The target was a bacterial arsenate reductase, possibly a single domain of it: MYTLYGIKNCDTCRKARKALDSKDVPYRFHDLREDGLSADLIEHLLERIPLMTLLNKRSTTWRNLDALNKDDIDANSARSLMLEHPTLIKRPLLDTGNGFLVGYRDSDYDKLTG

The starting binder was a nanobody (VHH) of 125 residues: EVQLVESGGGLVQPGGSLRLSCAASGFKFSIYFMSWVRQAPGKGLEWIGRISHFGAAKYNPSLKSLVTISRDNSKNTLYLQMNSLRAEDTATYYCAREKQTSRYVTNYLELLEYWGQGTTVTVSS

Co-folded model of the target and the binder:
């Protein structure tokens, strides 16, 4: 059983769901806005996904952060920033039980089998 | 320049304990996962374990009872505590930095991008 984290109206999240559905891969969808985002969940992600891999540097929020916060970012400050600004978390995230697929790539999802 | 310098190796008697250190410089240590790897004489590389930013460690199952990995981000230092050492634990021990990649792997050695020069541990009477 996989867990797909995302936001239901996010284009890449829709692509991931469509890819999983088309391959009959069983999964649970966790909407970060509607089903919740906690400091504990963010810590769980950061224990399994390197910070710079998880961080959405393409977000407007990231671009608007001052340089000191960007230069001094670590796992603790990132957890606080991501809790305050969920758009800093890359979407979608697929928990396979043995690791995460971060973001959507056809090549990654094409390898999945139900 | 990225540097990883291991220390604490040496001669230890069977059943003994040893703590290895890895001093990191030239990069922001606190945002990287780190690994320990060893290589016994005439053998291939053996992954020992990895540790997250927050200190959550994952170990090679065959070594889990022998080792504890920890880190001190304020000192940019990675540690390997080894207990109940045996002759087969004689090896060169390396610390290594993991890539910041979204790629899923089953062989953790594939994630390692910068290596120290290693410190030698000899377990002998």
């Amino acid at each position: 059983m996989y867990t797909l984290y995302g936001i239901k109206n996010c284009d890449t999240c829709r692509k991931a769901r469509k890819a999983l559905d088309s391959k009959d891969v069983p999964y649970r969808f966790h909407d970060l806005r509607e089903d919740g985002l906690s400091a504990d969940l963010i810590e769980h992600l950061l224990e399994r996904i390197p910070l710079m891999t998880l961080l959405n540097k393409r977000s407007t929020t990231w671009r608007n952060l001052d340089a000191l916060n960007k230069d001094d970012i670590d796992a603790n400050s990132a957890r606080s920033l991501m809790l305050e600004h969920p758009t800093l978390i890359k979407r979608p995230l697929l928990d396979t039980g043995n690791g995460f697929l971060v973001g959507y790539r056809d090549s990654d999802y094409d390898k999945l089998t139900g | 320049e990225v540097q990883l310098v291991e220390s604490g190796g040496g001669l230890v008697q069977p059943g003994g304990s040893l703590r290895l250190s890895c001093a990191a410089s030239g990069f922001k240590f606190s945002i990287y996962f780190m690994s320990w790897v060893r290589q016994a004489p005439g053998k291939g590389l053996e992954w020992i374990g990895r540790i997250s930013h927050f200190g959550a460690a994952k170990y090679n199952p065959s070594l889990k009872s022998l080792v504890t990995i920890s880190r001190d981000n304020s000192k940019n230092t990675l540690y390997l505590q080894m207990n109940s050492l045996r002759a087969e634990d004689t090896a060169t021990y390396y610390c290594a930095r993991e890539k910041q990649t979204s790629r899923y792997v089953t062989n953790y050695l594939e994630l390692l991008e910068y290596w120290g020069q290693g410190t030698t541990v000899t377990v002998s009477s």

The site included a largely helical patch of the target, spanning Glu43 to Thr53 and Asp71 to Ala75, which met the binder's CDR1, CDR2 and part of CDR3. CDR3 also reached a target loop and strand around Asn98 to Val102. Residues are numbered sequentially along each chain, not by an antibody scheme. Every structure and binding outcome described here was computed, not measured. Each variant was made from the working design, the best so far, and compared with it.

The first edit changed phenylalanine 33 to leucine in CDR1, where the ring lay against target Arg48, Ile49 and Pro50. It was predicted to weaken binding and was dropped. No reliable pose emerged, so the leucine's contacts could not be read.

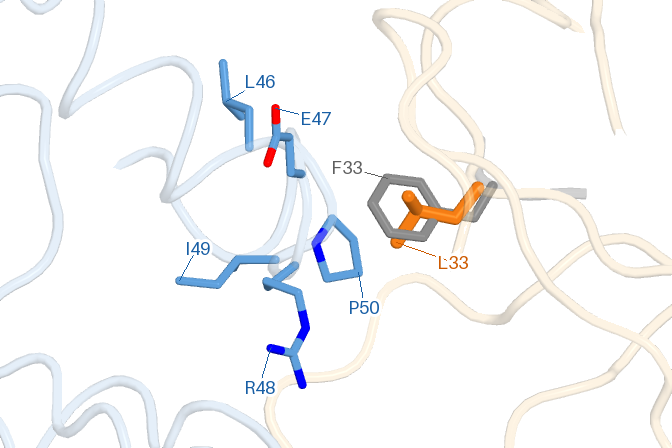
Phenylalanine 33 to leucine near target Leu46 to Pro50, with the old side chain gray, the new one orange and target residues blue. The close-ups each come from a single predicted structure, whose polar contacts are dashed; the text counts only contacts that most of the models share.

Phenylalanine 33 to methionine offered the same three target residues a flexible, nonpolar chain. The predicted effect was negative, and phenylalanine stayed. The binder's placement was again uncertain, but the two results suggested that hydrophobicity alone could not replace the flat ring.

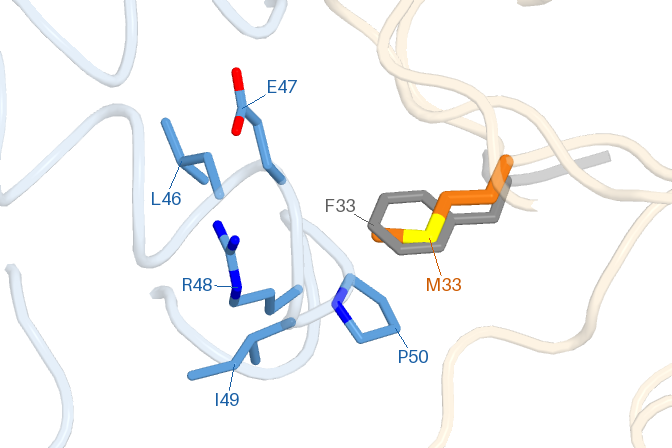
Phenylalanine 33 to methionine, beside target Arg48, Ile49 and Pro50.

In CDR2, histidine 53 to serine replaced a ring that hydrogen-bonded to the backbone of target Leu46 and Leu51 and nestled among those residues, Pro50 and Ala75. The edit was expected to reduce affinity greatly and was discarded. There was no dependable pose to inspect, though serine was probably too short to bridge both backbone sites.

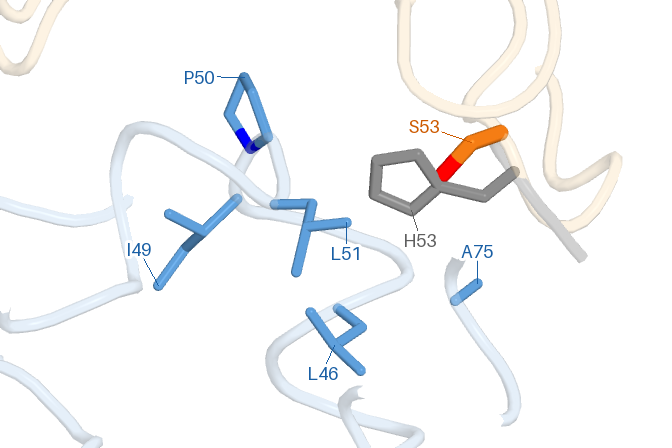
Histidine 53 to serine, with target Leu46, Pro50, Leu51 and Ala75.

The adjacent edit, phenylalanine 54 to glutamine, replaced a ring resting on target Glu43, Leu46, Glu47 and Ala75. Predicted binding was essentially unchanged, and the edit was not adopted. Glutamine touched only target Ala75, and binder His53 lost its bond to target Leu46. The contacts did not explain why these losses cost so little.

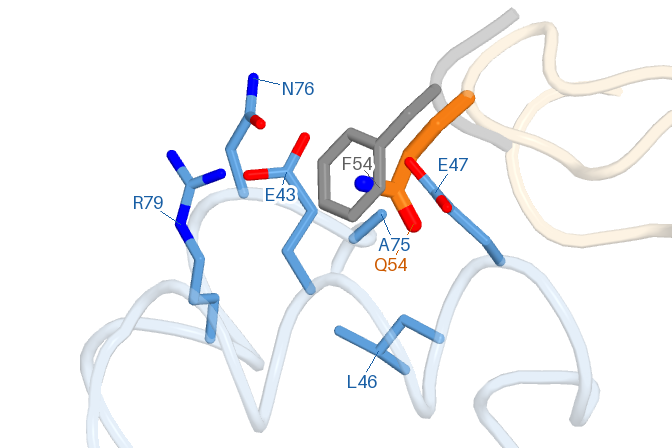
Phenylalanine 54 to glutamine, with target Glu43, Leu46, Glu47 and Ala75.

Serine 52 to alanine removed the hydroxyl from a CDR2 residue lying against target Glu47. This was predicted to strengthen binding, and the variant became the working design. Alanine kept the same contact. A small nonpolar group may have suited the spot because it avoided shielding a hydroxyl from water without a target partner to bond to.

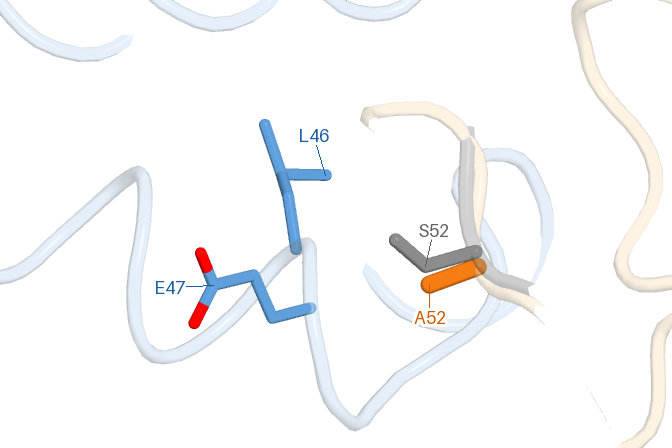
Serine 52 to alanine, beside target Leu46 and Glu47.

Phenylalanine 54 to tyrosine added a hydroxyl to a ring that now touched target Glu43, Leu46, Ala75, Asn76 and Arg79. It was computed to be unfavorable and was set aside. Tyrosine contacted target Ala75 and Asn76, hydrogen-bonding to both backbones and the Asn76 side chain, but left the other three. The new bonds apparently did not repay the lost packing.

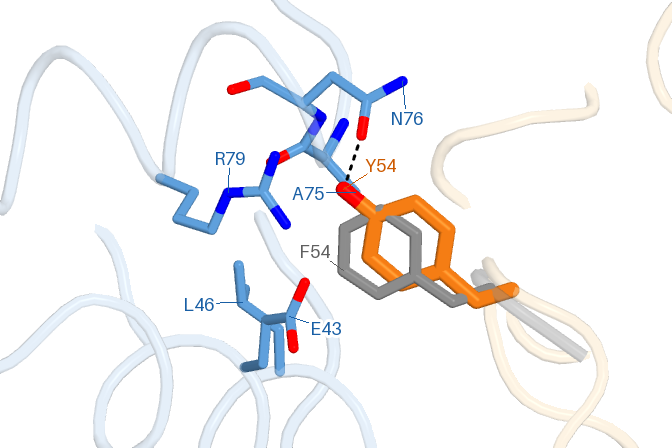
Phenylalanine 54 to tyrosine, among target Glu43, Leu46, Ala75, Asn76 and Arg79.

In CDR3, arginine 103 to threonine shortened a residue that only grazed target Arg105. The predicted effect was positive, and the edit joined Ala52 in the working design. Threonine just brushed target Phe100, while binder Tyr104 gained contact with target Thr96. Removing a positive charge near a target arginine may have eased repulsion and let the loop settle.

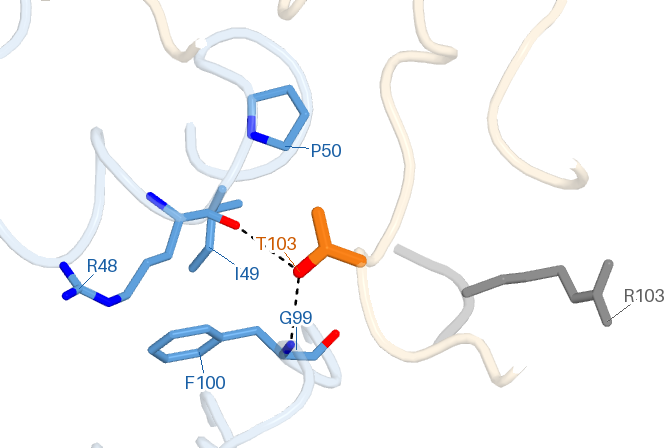
Arginine 103 to threonine near target Gly99 and Phe100, with the old binder laid onto the new pose.

Lysine 99 to leucine removed another CDR3 charge, from a residue in marginal contact with target Pro50. It was predicted to diminish binding sharply, so lysine remained. Leucine made equally little contact with that proline, and binder Tyr104 lost target Thr96. These small changes did not account for so large an effect, though lysine may have supported the loop's shape.

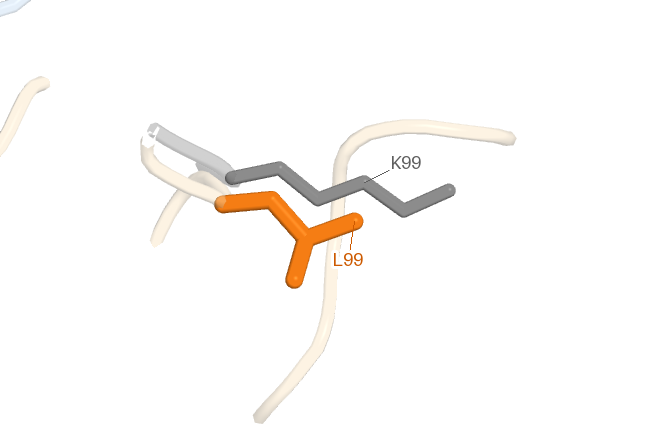
Lysine 99 to leucine, with no target residue close enough to be drawn.

Phenylalanine 33 to leucine was tried again in the updated working design, where the ring covered target Glu47, Arg48, Ile49 and Pro50. The edit was computed to be strongly unfavorable and was rejected. Leucine reached only the proline, suggesting that the ring's breadth was needed to span this stretch.

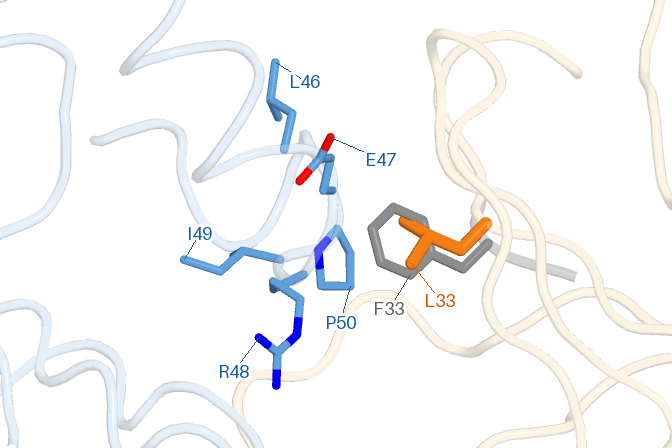
Phenylalanine 33 to leucine, alongside target Leu46 to Pro50.

Lysine 58 to asparagine altered a CDR2 residue with no persistent contact with the target. The change was expected to reduce affinity and was not kept. Asparagine made no lasting contact either, and binder Tyr104 slipped off target Thr96. Any influence was presumably indirect.

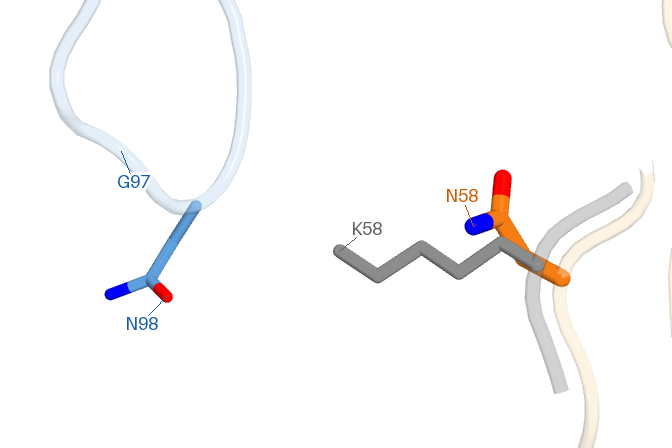
Lysine 58 to asparagine, with target Gly97 and Asn98.

Histidine 53 to threonine put a short, branched residue in place of the ring bonded to the backbone of target Leu46 and Leu51. Binding was predicted to weaken, and histidine stayed. Threonine only skimmed target Leu46 and Ala75. Binder Phe54 gained target Glu47, while binder Tyr104 lost target Thr96 and Leu101. Like serine, threonine seemed unable to match histidine's reach.

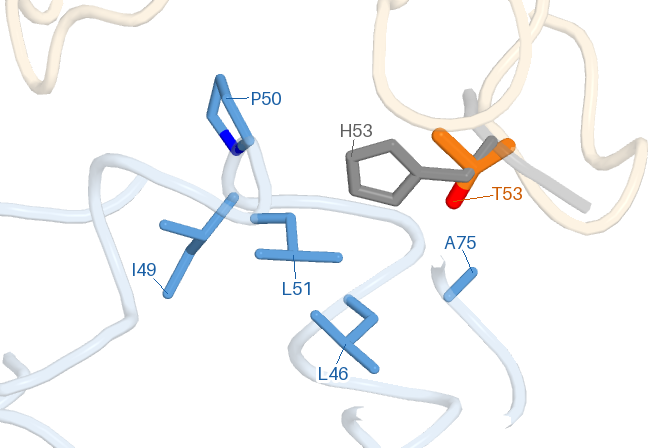
Histidine 53 to threonine, with target Leu46, Pro50, Leu51 and Ala75.

Serine 102 to isoleucine enlarged a CDR3 residue that lightly touched target Thr53, Phe100, Leu101, Val102 and Arg105. The predicted effect was negative, leaving the working design as it was. Isoleucine found no stable partner. Binder Thr103 came against target Thr53, but binder Gln100 and Thr101 lost their hydrogen bonds to target Met52 and Thr53, respectively. The added bulk probably displaced the loop.

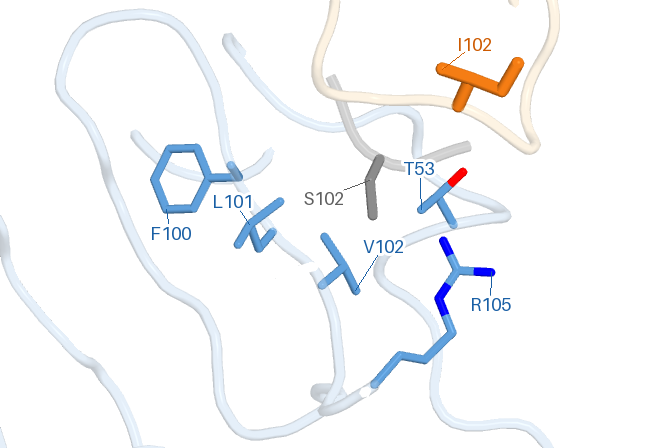
Serine 102 to isoleucine, among target Thr53, Phe100, Leu101, Val102 and Arg105.

Phenylalanine 33 to histidine substituted a smaller, polar ring for the one spanning target Glu47 to Pro50. It was predicted to weaken binding severely and was dropped. Histidine engaged only target Glu47, lying against it and bonding to its backbone, and the pose shifted. Binder Arg50 and Lys58 formed salt bridges with that glutamate, and binder Phe54 touched it too. Meanwhile binder Ile31, Ala52 and His53 lost target Met52, Glu47 and Pro50, respectively. The new charge pairs apparently could not replace the original fit.

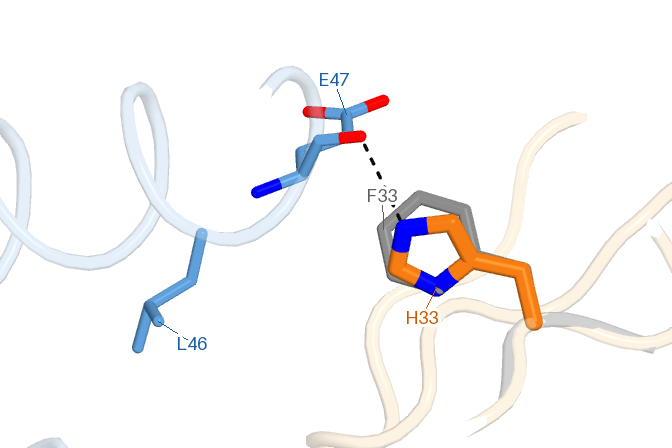
Phenylalanine 33 to histidine near target Leu46 and Glu47, with the old binder laid onto the new pose.

Threonine 101 to arginine changed a CDR3 residue whose backbone hydrogen-bonded to target Thr53. Computed to be unfavorable, the edit was left out. The bond survived, so the contacts offered no explanation.

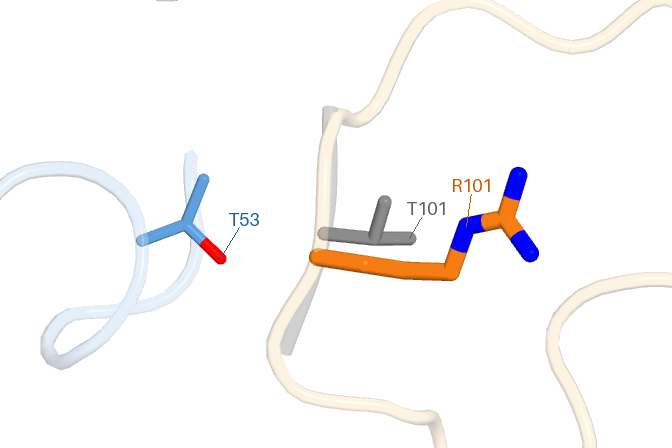
Threonine 101 to arginine, beside target Thr53.

Alanine 56 to leucine extended a CDR2 side chain resting on target Glu47. Affinity was expected to stay about the same, and alanine was retained. Leucine kept the contact and added a hydrogen bond from its own backbone. Binder Phe54 also gained that glutamate, but binder Phe33 lost it and binder Tyr104 lost target Thr96, so gains and losses may have cancelled.

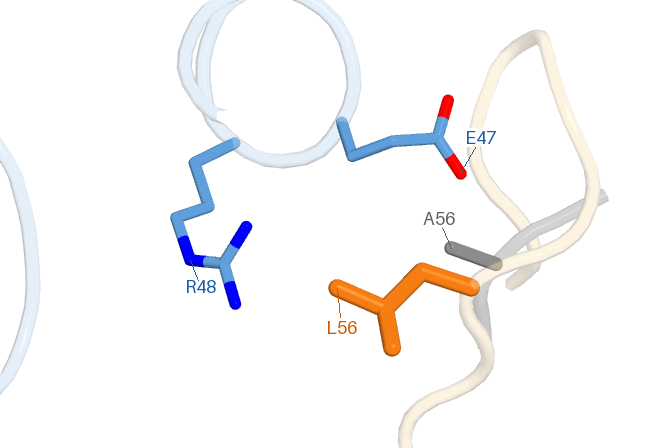
Alanine 56 to leucine, with target Glu47 and Arg48.

Phenylalanine 54 to serine removed the ring lying across target Glu43, Leu46, Ala75, Asn76 and Arg79. The predicted effect was strongly negative, and the variant was discarded. Serine made only glancing contact with target Glu43 and Glu47. Reach may have mattered here, since the longer glutamine had been tolerated, although in an earlier working design.

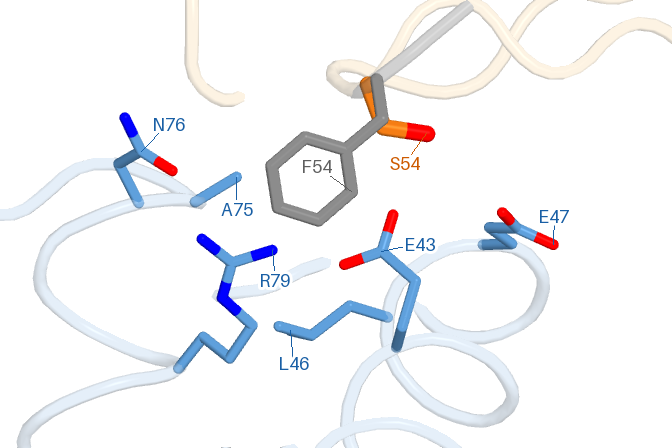
Phenylalanine 54 to serine, among target Glu43, Leu46, Ala75, Asn76 and Arg79.

Tyrosine 104 to arginine replaced the CDR3 ring that lay on target Thr96, Asn98, Gly99 and Leu101. This was predicted to diminish binding and was not carried forward. Arginine kept only target Thr96 and Leu101, a partly nonpolar surface that probably suited a charged group poorly.

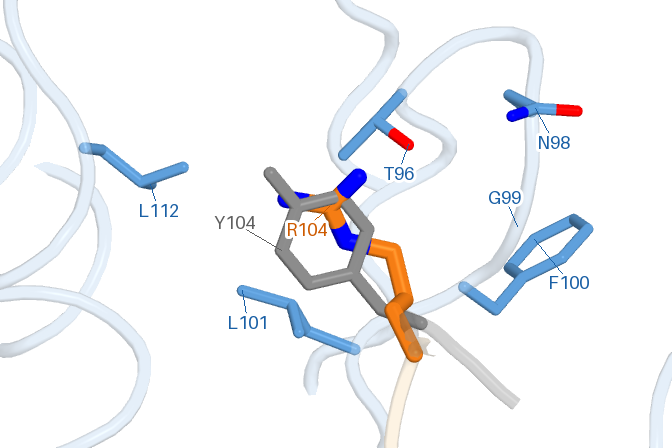
Tyrosine 104 to arginine, with target Thr96, Asn98, Gly99 and Leu101.

Tyrosine 104 to isoleucine exchanged the ring on those same target residues for a compact, nonpolar side chain. The edit was expected to enhance affinity, and it entered the working design. Isoleucine touched target Thr96 and Leu101, just as arginine had. In addition, binder Ser102 hydrogen-bonded to the backbone of target Phe100, and binder Val105 paired backbone to backbone with target Asn98. Isoleucine favors extended backbones, so it may have aligned CDR3 with the target strand while matching the leucine's hydrophobic surface.

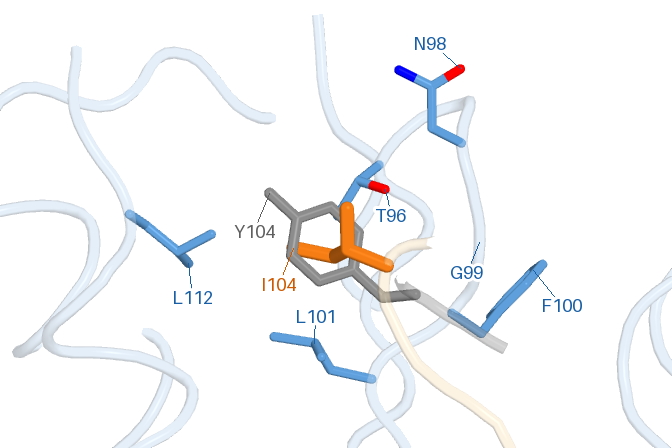
Tyrosine 104 to isoleucine, with target Thr96, Asn98, Gly99 and Leu101.

Glutamine 100 to asparagine shortened a CDR3 residue that lay on target Met52, bonded to that residue's backbone, and used its own backbone to bond to target Thr53. The predicted effect was neutral, and glutamine stayed. Asparagine kept the packing and the Thr53 bond but lost the Met52 bond, and binder His53 lost its bond to target Leu46. Neither lost bond appeared essential.

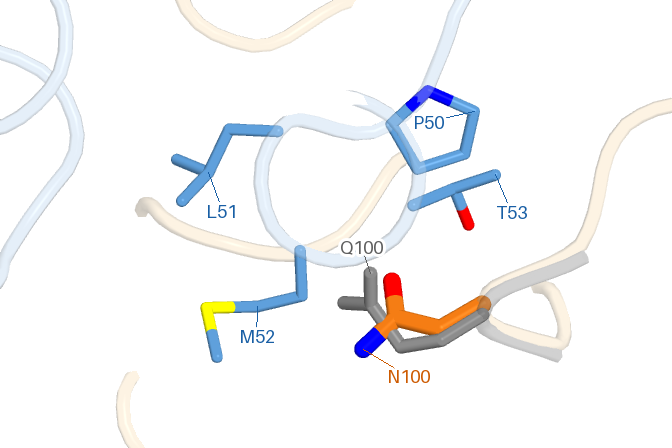
Glutamine 100 to asparagine, beside target Pro50 to Thr53.

The best design overall carried serine 52 to alanine, arginine 103 to threonine and tyrosine 104 to isoleucine. Its interface was modelled with confidence, and it was predicted to bind far more strongly than the starting design: EVQLVESGGGLVQPGGSLRLSCAASGFKFSIYFMSWVRQAPGKGLEWIGRIAHFGAAKYNPSLKSLVTISRDNSKNTLYLQMNSLRAEDTATYYCAREKQTSTIVTNYLELLEYWGQGTTVTVSS

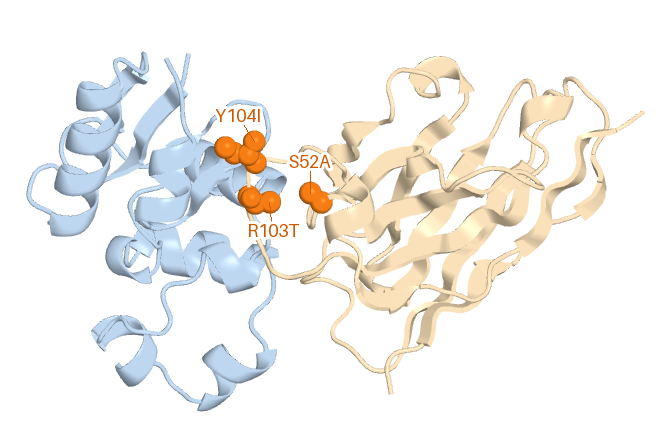
The whole final complex, with the target pale blue, the binder pale orange and the side chains that differ from the start as orange spheres.

On the helical patch, the predictions favored three binder rings: Phe33 spread across target Glu47 to Pro50, His53 bonded to the backbone of target Leu46 and Leu51, and Phe54 reaching from target Leu46 to Ala75 and its neighbors. Alanine was preferred to serine at binder position 52, and position 56 tolerated leucine. Binder Lys28 and Ile31 also contacted this patch but were never varied.

Along the target strand, the predictions favored a CDR3 lying close enough for backbone hydrogen bonds, with a small serine at 102, threonine over arginine at 101 and 103, and a branched, nonpolar isoleucine at 104 against target Thr96 and Leu101. They argued against aliphatic or polar replacements for binder Phe33, short side chains at 53 or 54, tyrosine at 54, bulk at 102 and arginine at 104. They also favored keeping binder Lys58 and Lys99, even though neither made much contact with the target.